Designing a minibinder against a PIN domain nuclease

The target was a PIN domain nuclease from an Acidobacteriota bacterium.

Target sequence: MKYLLDTGVLIHNLIAQSKLSRRALELLADDSSELYLSAASSWEITIKAGTGKLALPERPSEFVIRAIRLMSLQPLDITHSHVAALERLPNHHRDPFDRMLIAQARAEGLVLLTADHNFERYPVKTFWCGT

Starting binder: GKTLEDLVEELIEFVDHPEKVKKLGRKLNYFVQLAIFLIENESKEEVVKVGEKYIELLEEALEKAEEIVDDPIMMEGHKYQIKKLKEVMEKFKQ

Modelled complex:
Amino acid sequence: MKYLLDTGVLIHNLIAQSKLSRRALELLADDSSELYLSAASSWEITIKAGTGKLALPERPSEFVIRAIRLMSLQPLDITHSHVAALERLPNHHRDPFDRMLIAQARAEGLVLLTADHNFERYPVKTFWCGT
Amino acid sequence: GKTLEDLVEELIEFVDHPEKVKKLGRKLNYFVQLAIFLIENESKEEVVKVGEKYIELLEEALEKAEEIVDDPIMMEGHKYQIKKLKEVMEKFKQ
Repeated sequence: MKYLLDTGVLIHNLIAQSKLSRRALELLADDSSELYLSAASSWEITIKAGTGKLALPERPSEFVIRAIRLMSLQPLDITHSHVAALERLPNHHRDPFDRMLIAQARAEGLVLLTADHNFERYPVKTFWCGT
Repeated sequence: GKTLEDLVEELIEFVDHPEKVKKLGRKLNYFVQLAIFLIENESKEEVVKVGEKYIELLEEALEKAEEIVDDPIMMEGHKYQIKKLKEVMEKFKQ
């Protein structure tokens, strides 16, 4: 199964905040899971760390590289087609990073891993990772 | 569901046969994160019973993984995760 991590799931899984369900932890550990990390999440992490809204134990670029290697993540670039797909999304949620993840998950046929109920309001396949 | 004692058995199997796991980083992360989840959300009594053994096994598992995969960035990441698990266990020993 092909999955796209939302930014929160990535952070919770790597910084040991115990916000992920047992079922989510098993899915993330499965050798057969194809796990994608969007450049949108890397961008969001960089901004939030720079503004002090996210405390990381290392520089954002180092955290992202470590995450990719540790979890065997497939990097997913943002394309012009992904940006164009934003026009088809209903306007329920103002976070531009979350909207890009939704657009990419739809365009690339990915199941979005999330613990944020806001994603349930969109026409996107999700797997609930919260407790 | 799984208990921390169940994870001890899984971790012993991993230490003995790390070559059976294809994505070692995911498995090491799993052993840390599920242990934290169990301690914080389900049962605290197991920390006293098996916590020290679990940490010893995790450190041995990291050494075994390092023999297979020469990735200093991944290894430093797991050392950080083990440190965080130790902090969680210390809270529940009191």

Every structure and outcome described here was predicted by computation, and none was measured experimentally.

1. The first mutant of the starting binder was Lys2Arg/Arg26Phe/Phe37Tyr/Glu40Asn. Binder Arg26, in helix 2, had hydrogen-bonded to the target backbone at Asp30, Ser33, Met71 and Ser72. Lys2 and Phe37 had touched target Arg22, and Glu40 target Ser18. Predicted binding was greatly reduced, so the starting design remained the parent. Phe26 lay against target Leu28, Leu35 and Met71, but the binder shifted and lost hydrogen bonds to target Asp31. A phenyl ring cannot donate arginine's hydrogen bonds, which probably contributed.

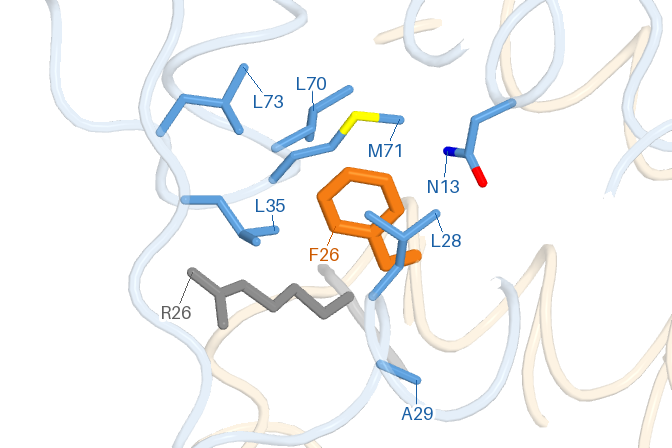
Arg26Phe is shown with the old side chain in gray, the new one in orange, and target residues including Leu28, Leu35 and Met71 in blue. The close-ups each come from a single predicted structure, whose polar contacts are dashed; a bond that most other predictions lack is treated as absent in the text.

2. Next came Lys22Val/Phe37Met/Leu38Phe/Met74Tyr. The backbone of binder loop residue Lys22 had bonded to target Asp31, while Phe37 had rested on target Arg22, Leu38 had grazed it, and Met74 had met target Leu70. This mutant sharply reduced predicted binding. Tyr74 reached target Arg69 as well as Leu70, but Met37 made only glancing contacts, and binder positions 22 and 23 both let go of Asp31. Losing that loop attachment may have been the main cost.

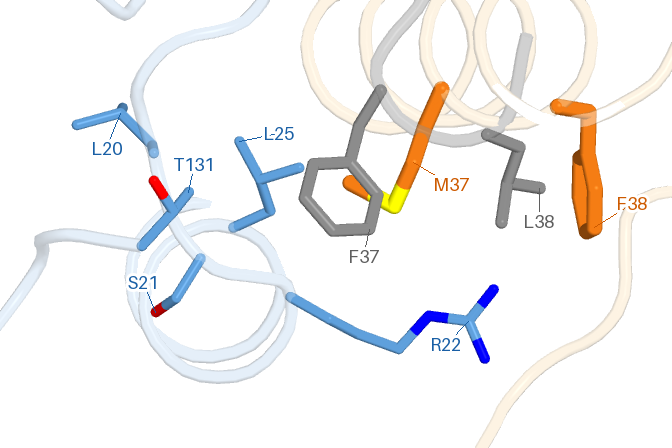
Phe37Met and Leu38Phe are shown with target Leu20, Arg22 and Leu25.

3. Lys23Arg/Arg26Tyr changed a loop lysine that had held target Asp31, along with the arginine that had gripped the target backbone. Predicted binding was much reduced. The binder moved, with Arg23 taking over bonds to the backbone of target Asp30, Ser33 and Met71, and Tyr26 bonding to target Asn13. Apparently an arginine arriving from another position could not stand in for the original arrangement.

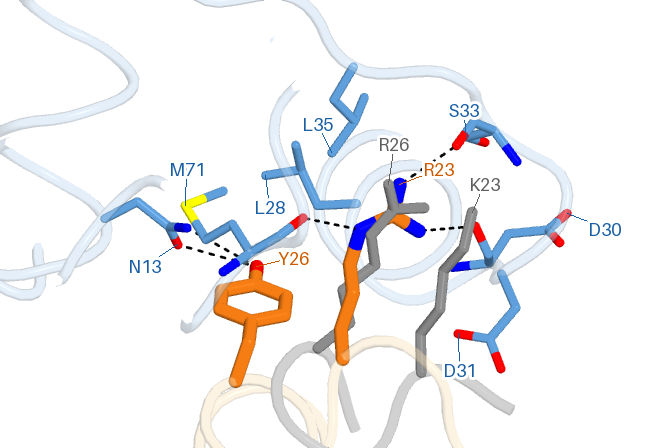
Arg26Tyr and Lys23Arg appear with target Asn13, Asp30, Asp31, Ser33 and Met71.

4. Lys23His/Asp71Glu altered two binder loops. Lys23 had contacted target Asp31 and Ser72, and Asp71 had formed a salt bridge with target Arg69. Predicted binding improved, and the mutant became the parent. His23 kept the main-chain bond to Asp31 and added a hydrogen bond to Ser72, whereas Glu71 only brushed Arg69. Histidine's compact, polar ring seemed the likelier source of the gain, although the replacements came together.

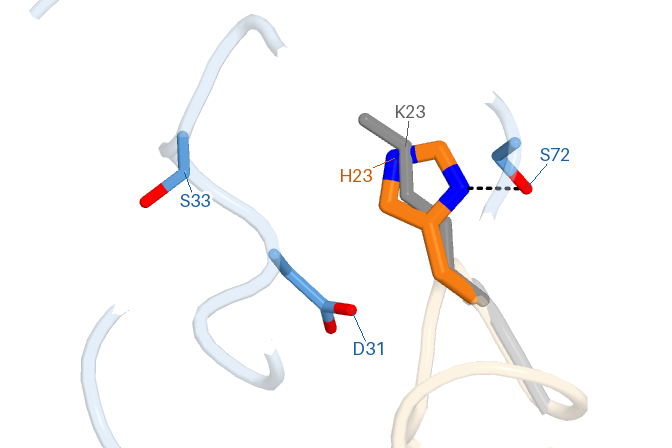
Lys23His is shown beside target Asp31, Ser33 and Ser72.

5. His23Lys/Glu42Ser/Tyr80Arg/Gln81Tyr replaced the binder's partners for target Ser72, Arg22 and Pro57, respectively, plus a glutamine lying near target Leu14 and Leu70. The result was reduced predicted binding. Tyr81 settled against Leu14, and Arg80 paired with target Glu58 but sat close to the positive charge of target Arg66. That repulsion, or the lost hydrogen bond to Ser72, could have outweighed the gains. Ser42 also gave up the salt bridge to Arg22.

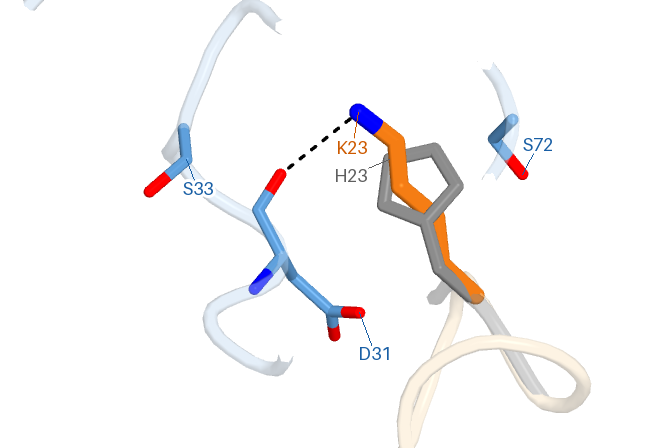
His23Lys is shown beside target Asp31, Ser33 and Ser72.

6. In Gly1Tyr/Ile73Glu, the binder's first residue had been just within reach of target Arg22, and Ile73 in helix 4 had leaned on target Arg66. Predicted binding was severely reduced. The mutant could not be placed reliably on the target, so there were no contacts to explain the result. Putting a charge at a packing position may have been costly, but the new tyrosine could not be ruled out.

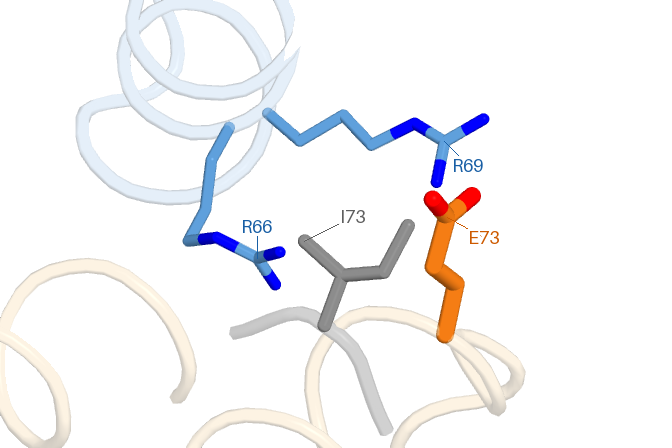
Ile73Glu appears with target Arg66 and Arg69.

7. Lys2Asn/Tyr30Arg changed two neighbors of target Glu26. Binder Lys2 had paired with it and bonded to target Arg22, while Tyr30 had covered target Leu25, Glu26 and Ala29. Predicted binding was reduced. Arg30 made its own salt bridge to Glu26 but left Leu25, and Asn2 merely rested against Arg22. The new charge pair probably did not repay the loss of both the aromatic surface and the lysine's polar contacts.

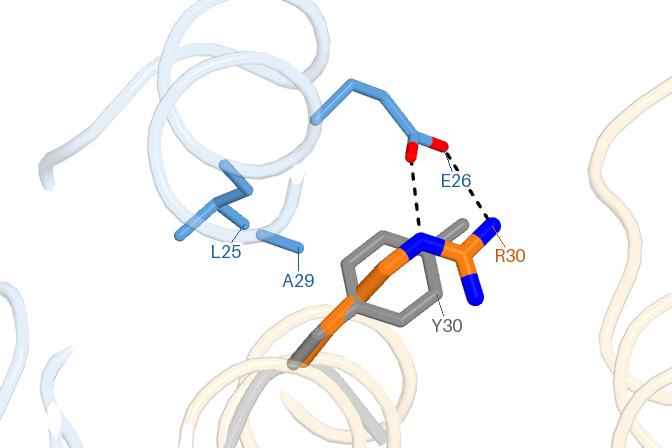
Tyr30Arg is shown with target Leu25, Glu26 and Ala29.

8. Glu40Leu/Glu42Asp followed. In this parent, Glu40 had no consistent partner, and loop residue Glu42 formed a salt bridge with target Arg22. Predicted binding was essentially unchanged, and the parent was kept. Leu40 skimmed target Ser18, and the shorter Asp42 lost the bridge. That pairing seemed to be worth little, as is common for salt bridges exposed to water.

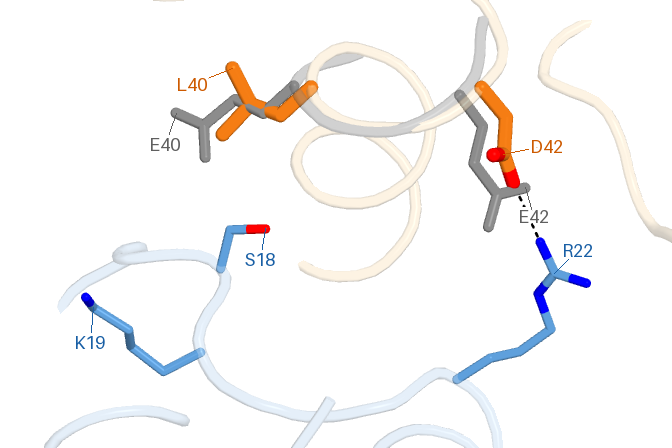
Glu40Leu and Glu42Asp appear with target Ser18, Lys19 and Arg22.

9. The next mutant was Lys2Gln/Lys22Phe/Glu40Gln/Met74Ile. Binder Lys2 had engaged target Arg22 and Glu26, Lys22 target Asp31, and Met74 target Leu70, while Glu40 had been free. A large reduction in predicted binding followed. Gln2 lost the salt bridge, and Ile74 moved onto target Arg69. Phe22 left Asp31, and neighboring His23 lost its bonds to target Asp31 and Ser72. As in mutant 2, disturbance of this binder loop was a plausible cause.

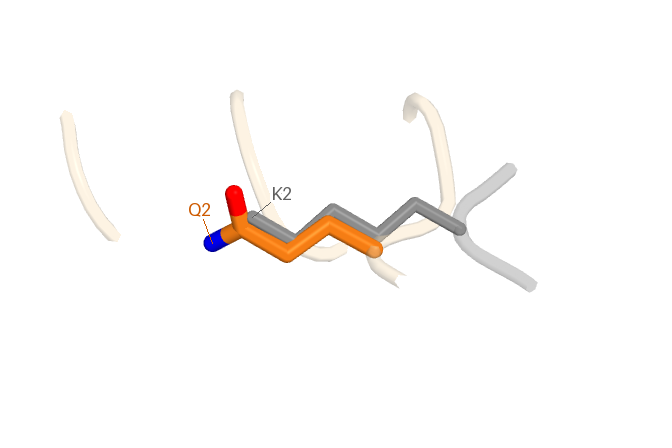
Lys2Gln is shown with the old binder laid onto the new pose and no target residue close enough to draw.

10. Gly77Ala/Phe92Leu lay within binder helix 4, where Gly77 had scarcely reached target Arg66 and Leu70 and Phe92 had made no lasting contact. Predicted binding stayed about the same, so neither replacement was kept. The new methyl group of Ala77 met Leu70 as binder His78 lost its packing there, suggesting an even exchange. A salt bridge between binder Glu71 and target Arg69 brought no evident benefit.

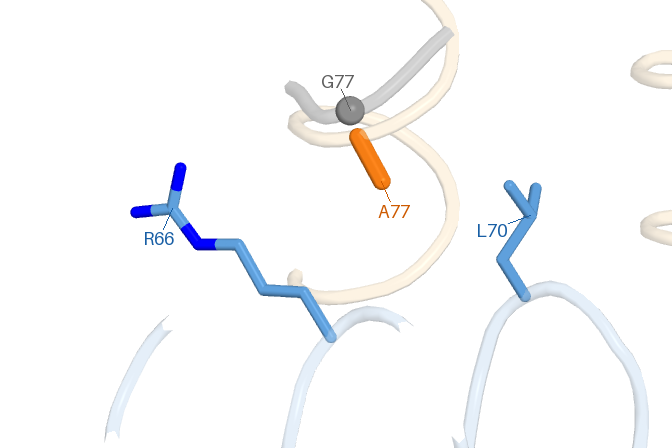
Gly77Ala is shown with target Arg66 and Leu70.

11. In Leu34Met/Phe37Val/Glu71Asp/Lys84Gln, the helix 2 residues Leu34 and Phe37 had lain against target Leu25 and Arg22, respectively. Glu71 had lightly touched target Arg69, and Lys84 target Ala16. This combination improved predicted binding and became the parent. Met34 spanned both Arg22 and Leu25, binder Leu38 also reached Arg22, and Asp71 restored the salt bridge to Arg69. Val37 and Gln84 made only faint contacts. Flexible methionine beside a smaller valine may have fitted better around Arg22, but no single replacement could be credited.

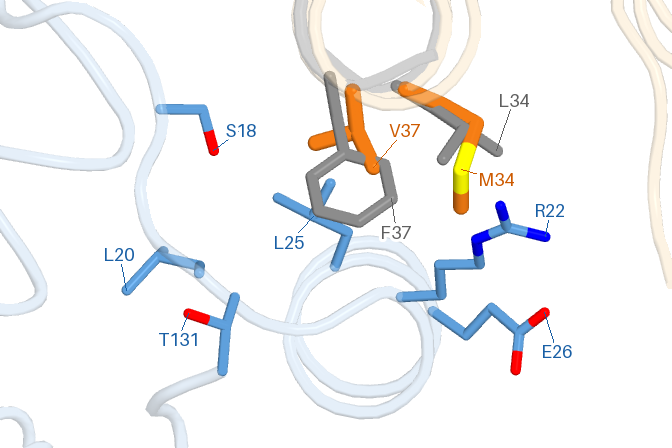
Phe37Val and Leu34Met appear with target Ser18, Leu20, Arg22 and Leu25.

12. Ser43Pro/Gly77Ala combined a binder loop position that had no regular target partner with the glycine near target Arg66 and Leu70. There was no appreciable change in predicted binding, and the parent stood. Pro43 stayed out of the interface, while Ala77 pressed against both target residues. Binder His78 again lost its packing on Leu70, so the alanine seemed to redistribute contact without adding much.

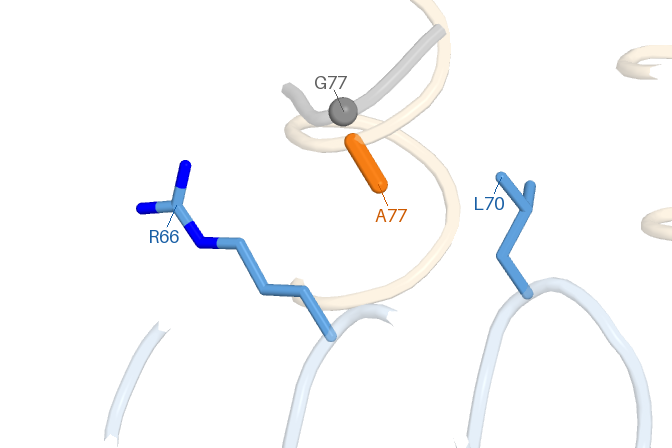
Gly77Ala appears beside target Arg66 and Leu70.

13. Lys2Asn/Arg26Ile replaced the binder lysine paired with target Glu26 and the arginine bonded to the target backbone. Predicted binding was strongly reduced. Ile26 fitted against target Ala29, Met71 and Ser72 and kept the main-chain bond to target Leu70, but the side-chain hydrogen bonds vanished. So did the Glu26 pairing and the binder loop's bonds to target Asp31. Together with the phenylalanine and tyrosine mutants, this suggested that packing could not replace Arg26's polar network, though that residue was never changed alone.

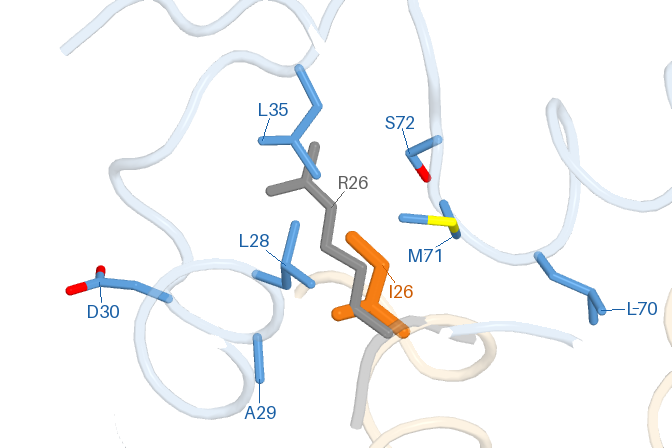
Arg26Ile is shown with target Ala29, Asp30, Leu70, Met71 and Ser72.

14. Val21Ser/His78Ala changed a binder loop valine at the fringe of target Asp31 and a helix 4 histidine resting on target Leu70. Predicted binding was improved, making this the new parent. Both new residues touched the target only lightly, but binder Asn29 gained contact with target Leu70, Ile73 with target Ile65, and Met74 with target Arg69. Small, helix-favoring alanine may have let its neighbors settle, or serine may have suited the loop. The direct contacts did not explain the gain.

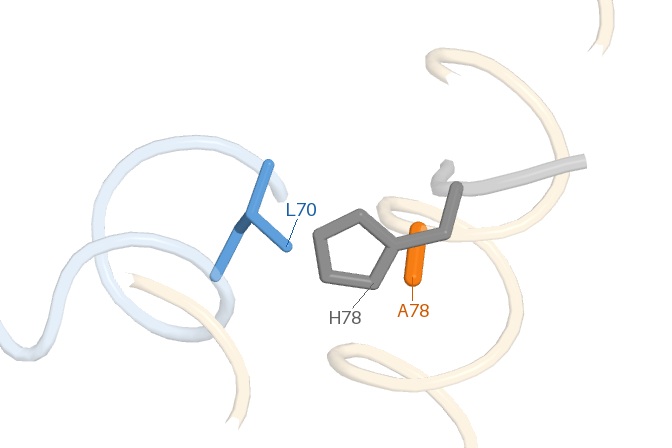
His78Ala is shown with target Leu70.

15. Asn29Asp/Tyr80Phe came next. Binder Asn29 had hydrogen-bonded to both the side chain and backbone of target Asn13, and Tyr80 had lain across target Pro57 and Arg66. Predicted binding was about level with the parent's, and the mutant was set aside. Asp29 kept the bond to Asn13's side chain but not its backbone. Phe80 preserved the ring contacts, implying that the tyrosine hydroxyl contributed little.

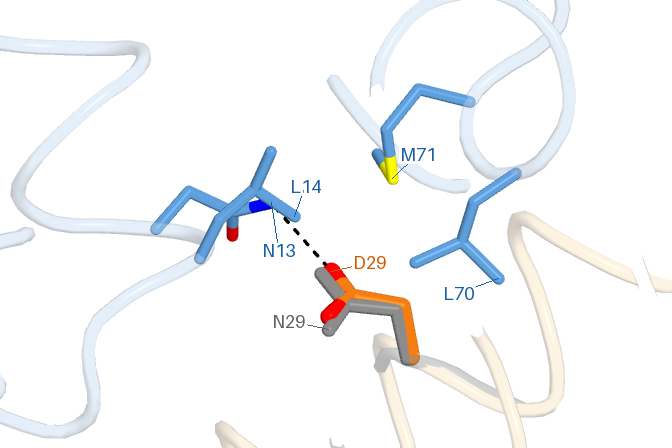
Asn29Asp appears with target Asn13, Leu14, Leu70 and Met71.

16. With Glu40Gln/Met74Ile, the binder exchanged a glutamate now bonded to target Ser18 and a methionine touching target Arg69 and Leu70. Predicted binding was effectively unchanged, so the parent remained. Gln40 touched Ser18 without the hydrogen bond, and Ile74 kept both partners. These replacements had also been in mutant 9, so its loss more likely came from Lys22Phe or Lys2Gln, although the parents differed.

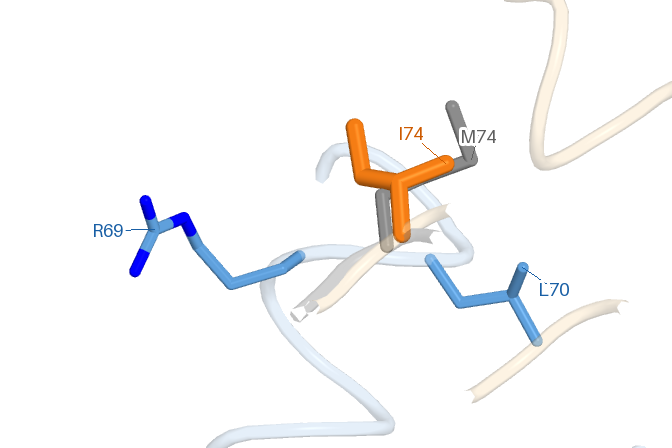
Met74Ile is shown with target Arg69 and Leu70.

17. Tyr80Trp/Val88Leu enlarged two side chains of binder helix 4, the first lying on target Pro57 and Arg66 and the second just reaching target Ala16. This left predicted binding much the same, and the parent was retained. Trp80 held Pro57 but not Arg66, and Leu88 grazed target Gln17. Binder Gln81 and Gln84 lost hydrogen bonds to target Arg66 and Leu14, respectively. The larger ring appeared tolerable but offered no clear advantage.

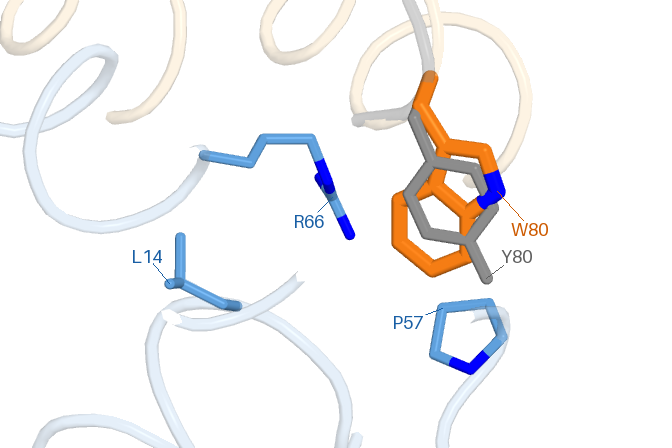
Tyr80Trp appears with target Leu14, Pro57 and Arg66.

18. Glu40Asp/Ile73Val shortened the binder residue bonded to target Ser18 and the one nestled against target Ile65 and Arg69. Predicted binding held steady, and the mutant was not carried forward. Asp40 still bonded to Ser18, and Val73 lay against target Arg66 and Arg69. Both replacements preserved the original chemistry, which probably explained the tolerance.

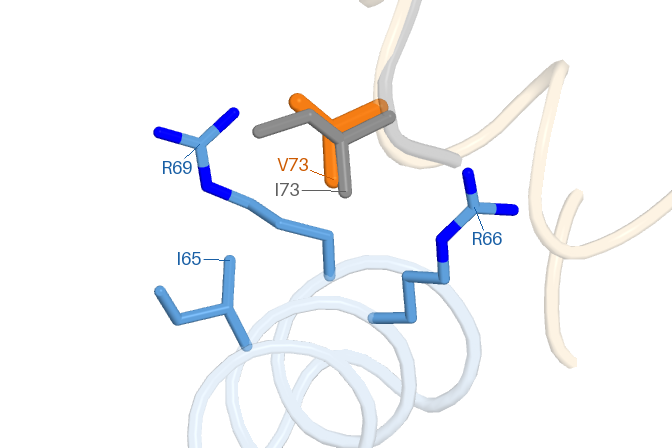
Ile73Val is shown with target Ile65, Arg66 and Arg69.

The best design was mutant 14, whose predicted binding was greatly improved over the start and whose interface was modelled with confidence. It carried Val21Ser/Lys23His/Leu34Met/Phe37Val/His78Ala/Lys84Gln, with position 71 back at its original aspartate.

Final binder: GKTLEDLVEELIEFVDHPEKSKHLGRKLNYFVQMAIVLIENESKEEVVKVGEKYIELLEEALEKAEEIVDDPIMMEGAKYQIKQLKEVMEKFKQ

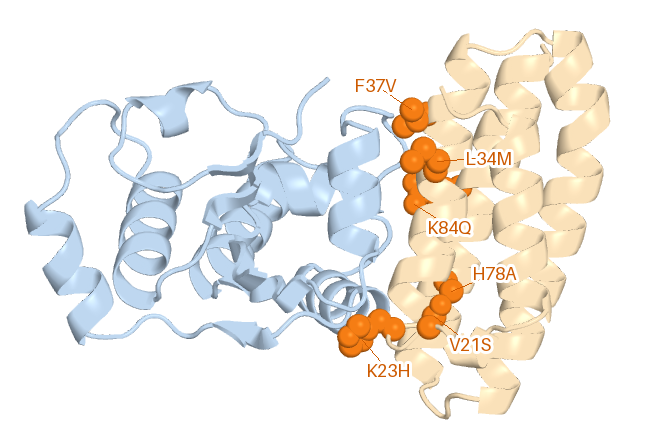
The whole final complex is shown with the target in pale blue, the binder in pale orange, and side chains that differ from the start as orange spheres.

Against this target, the predictions favored a polar anchor: an arginine at binder position 26 bonding to the backbone of target Asp30, Ser33, Met71 and Ser72. Beside it, they favored Lys22 and His23 holding target Asp31 through their main chain, with the histidine also bonding to Ser72. Every mutant modelled without the main-chain bond from position 23 to Asp31 had greatly reduced predicted binding.

Along binder helix 2, the favored design offered the amides of Asn29 and Gln33 to target Asn13, and laid aromatic Tyr30 and flexible Met34 over the target helix around Leu25, with a small valine at 37. On helix 4, it placed nonpolar residues at 73 and 74 against target Ile65, Arg69 and Leu70, a small residue at 78, an aromatic ring at 80 on target Pro57, and glutamines at 81 and 84 bonding to the backbone of target Leu14. Binder positions 40, 42 and 77 tolerated some variation.

The predictions argued against aromatic or aliphatic replacements for binder Arg26 and Lys22 and, less certainly, against adding charge at 30, 73 or 80 or replacing Lys2. All of these preferences were inferred from mutants carrying more than one replacement.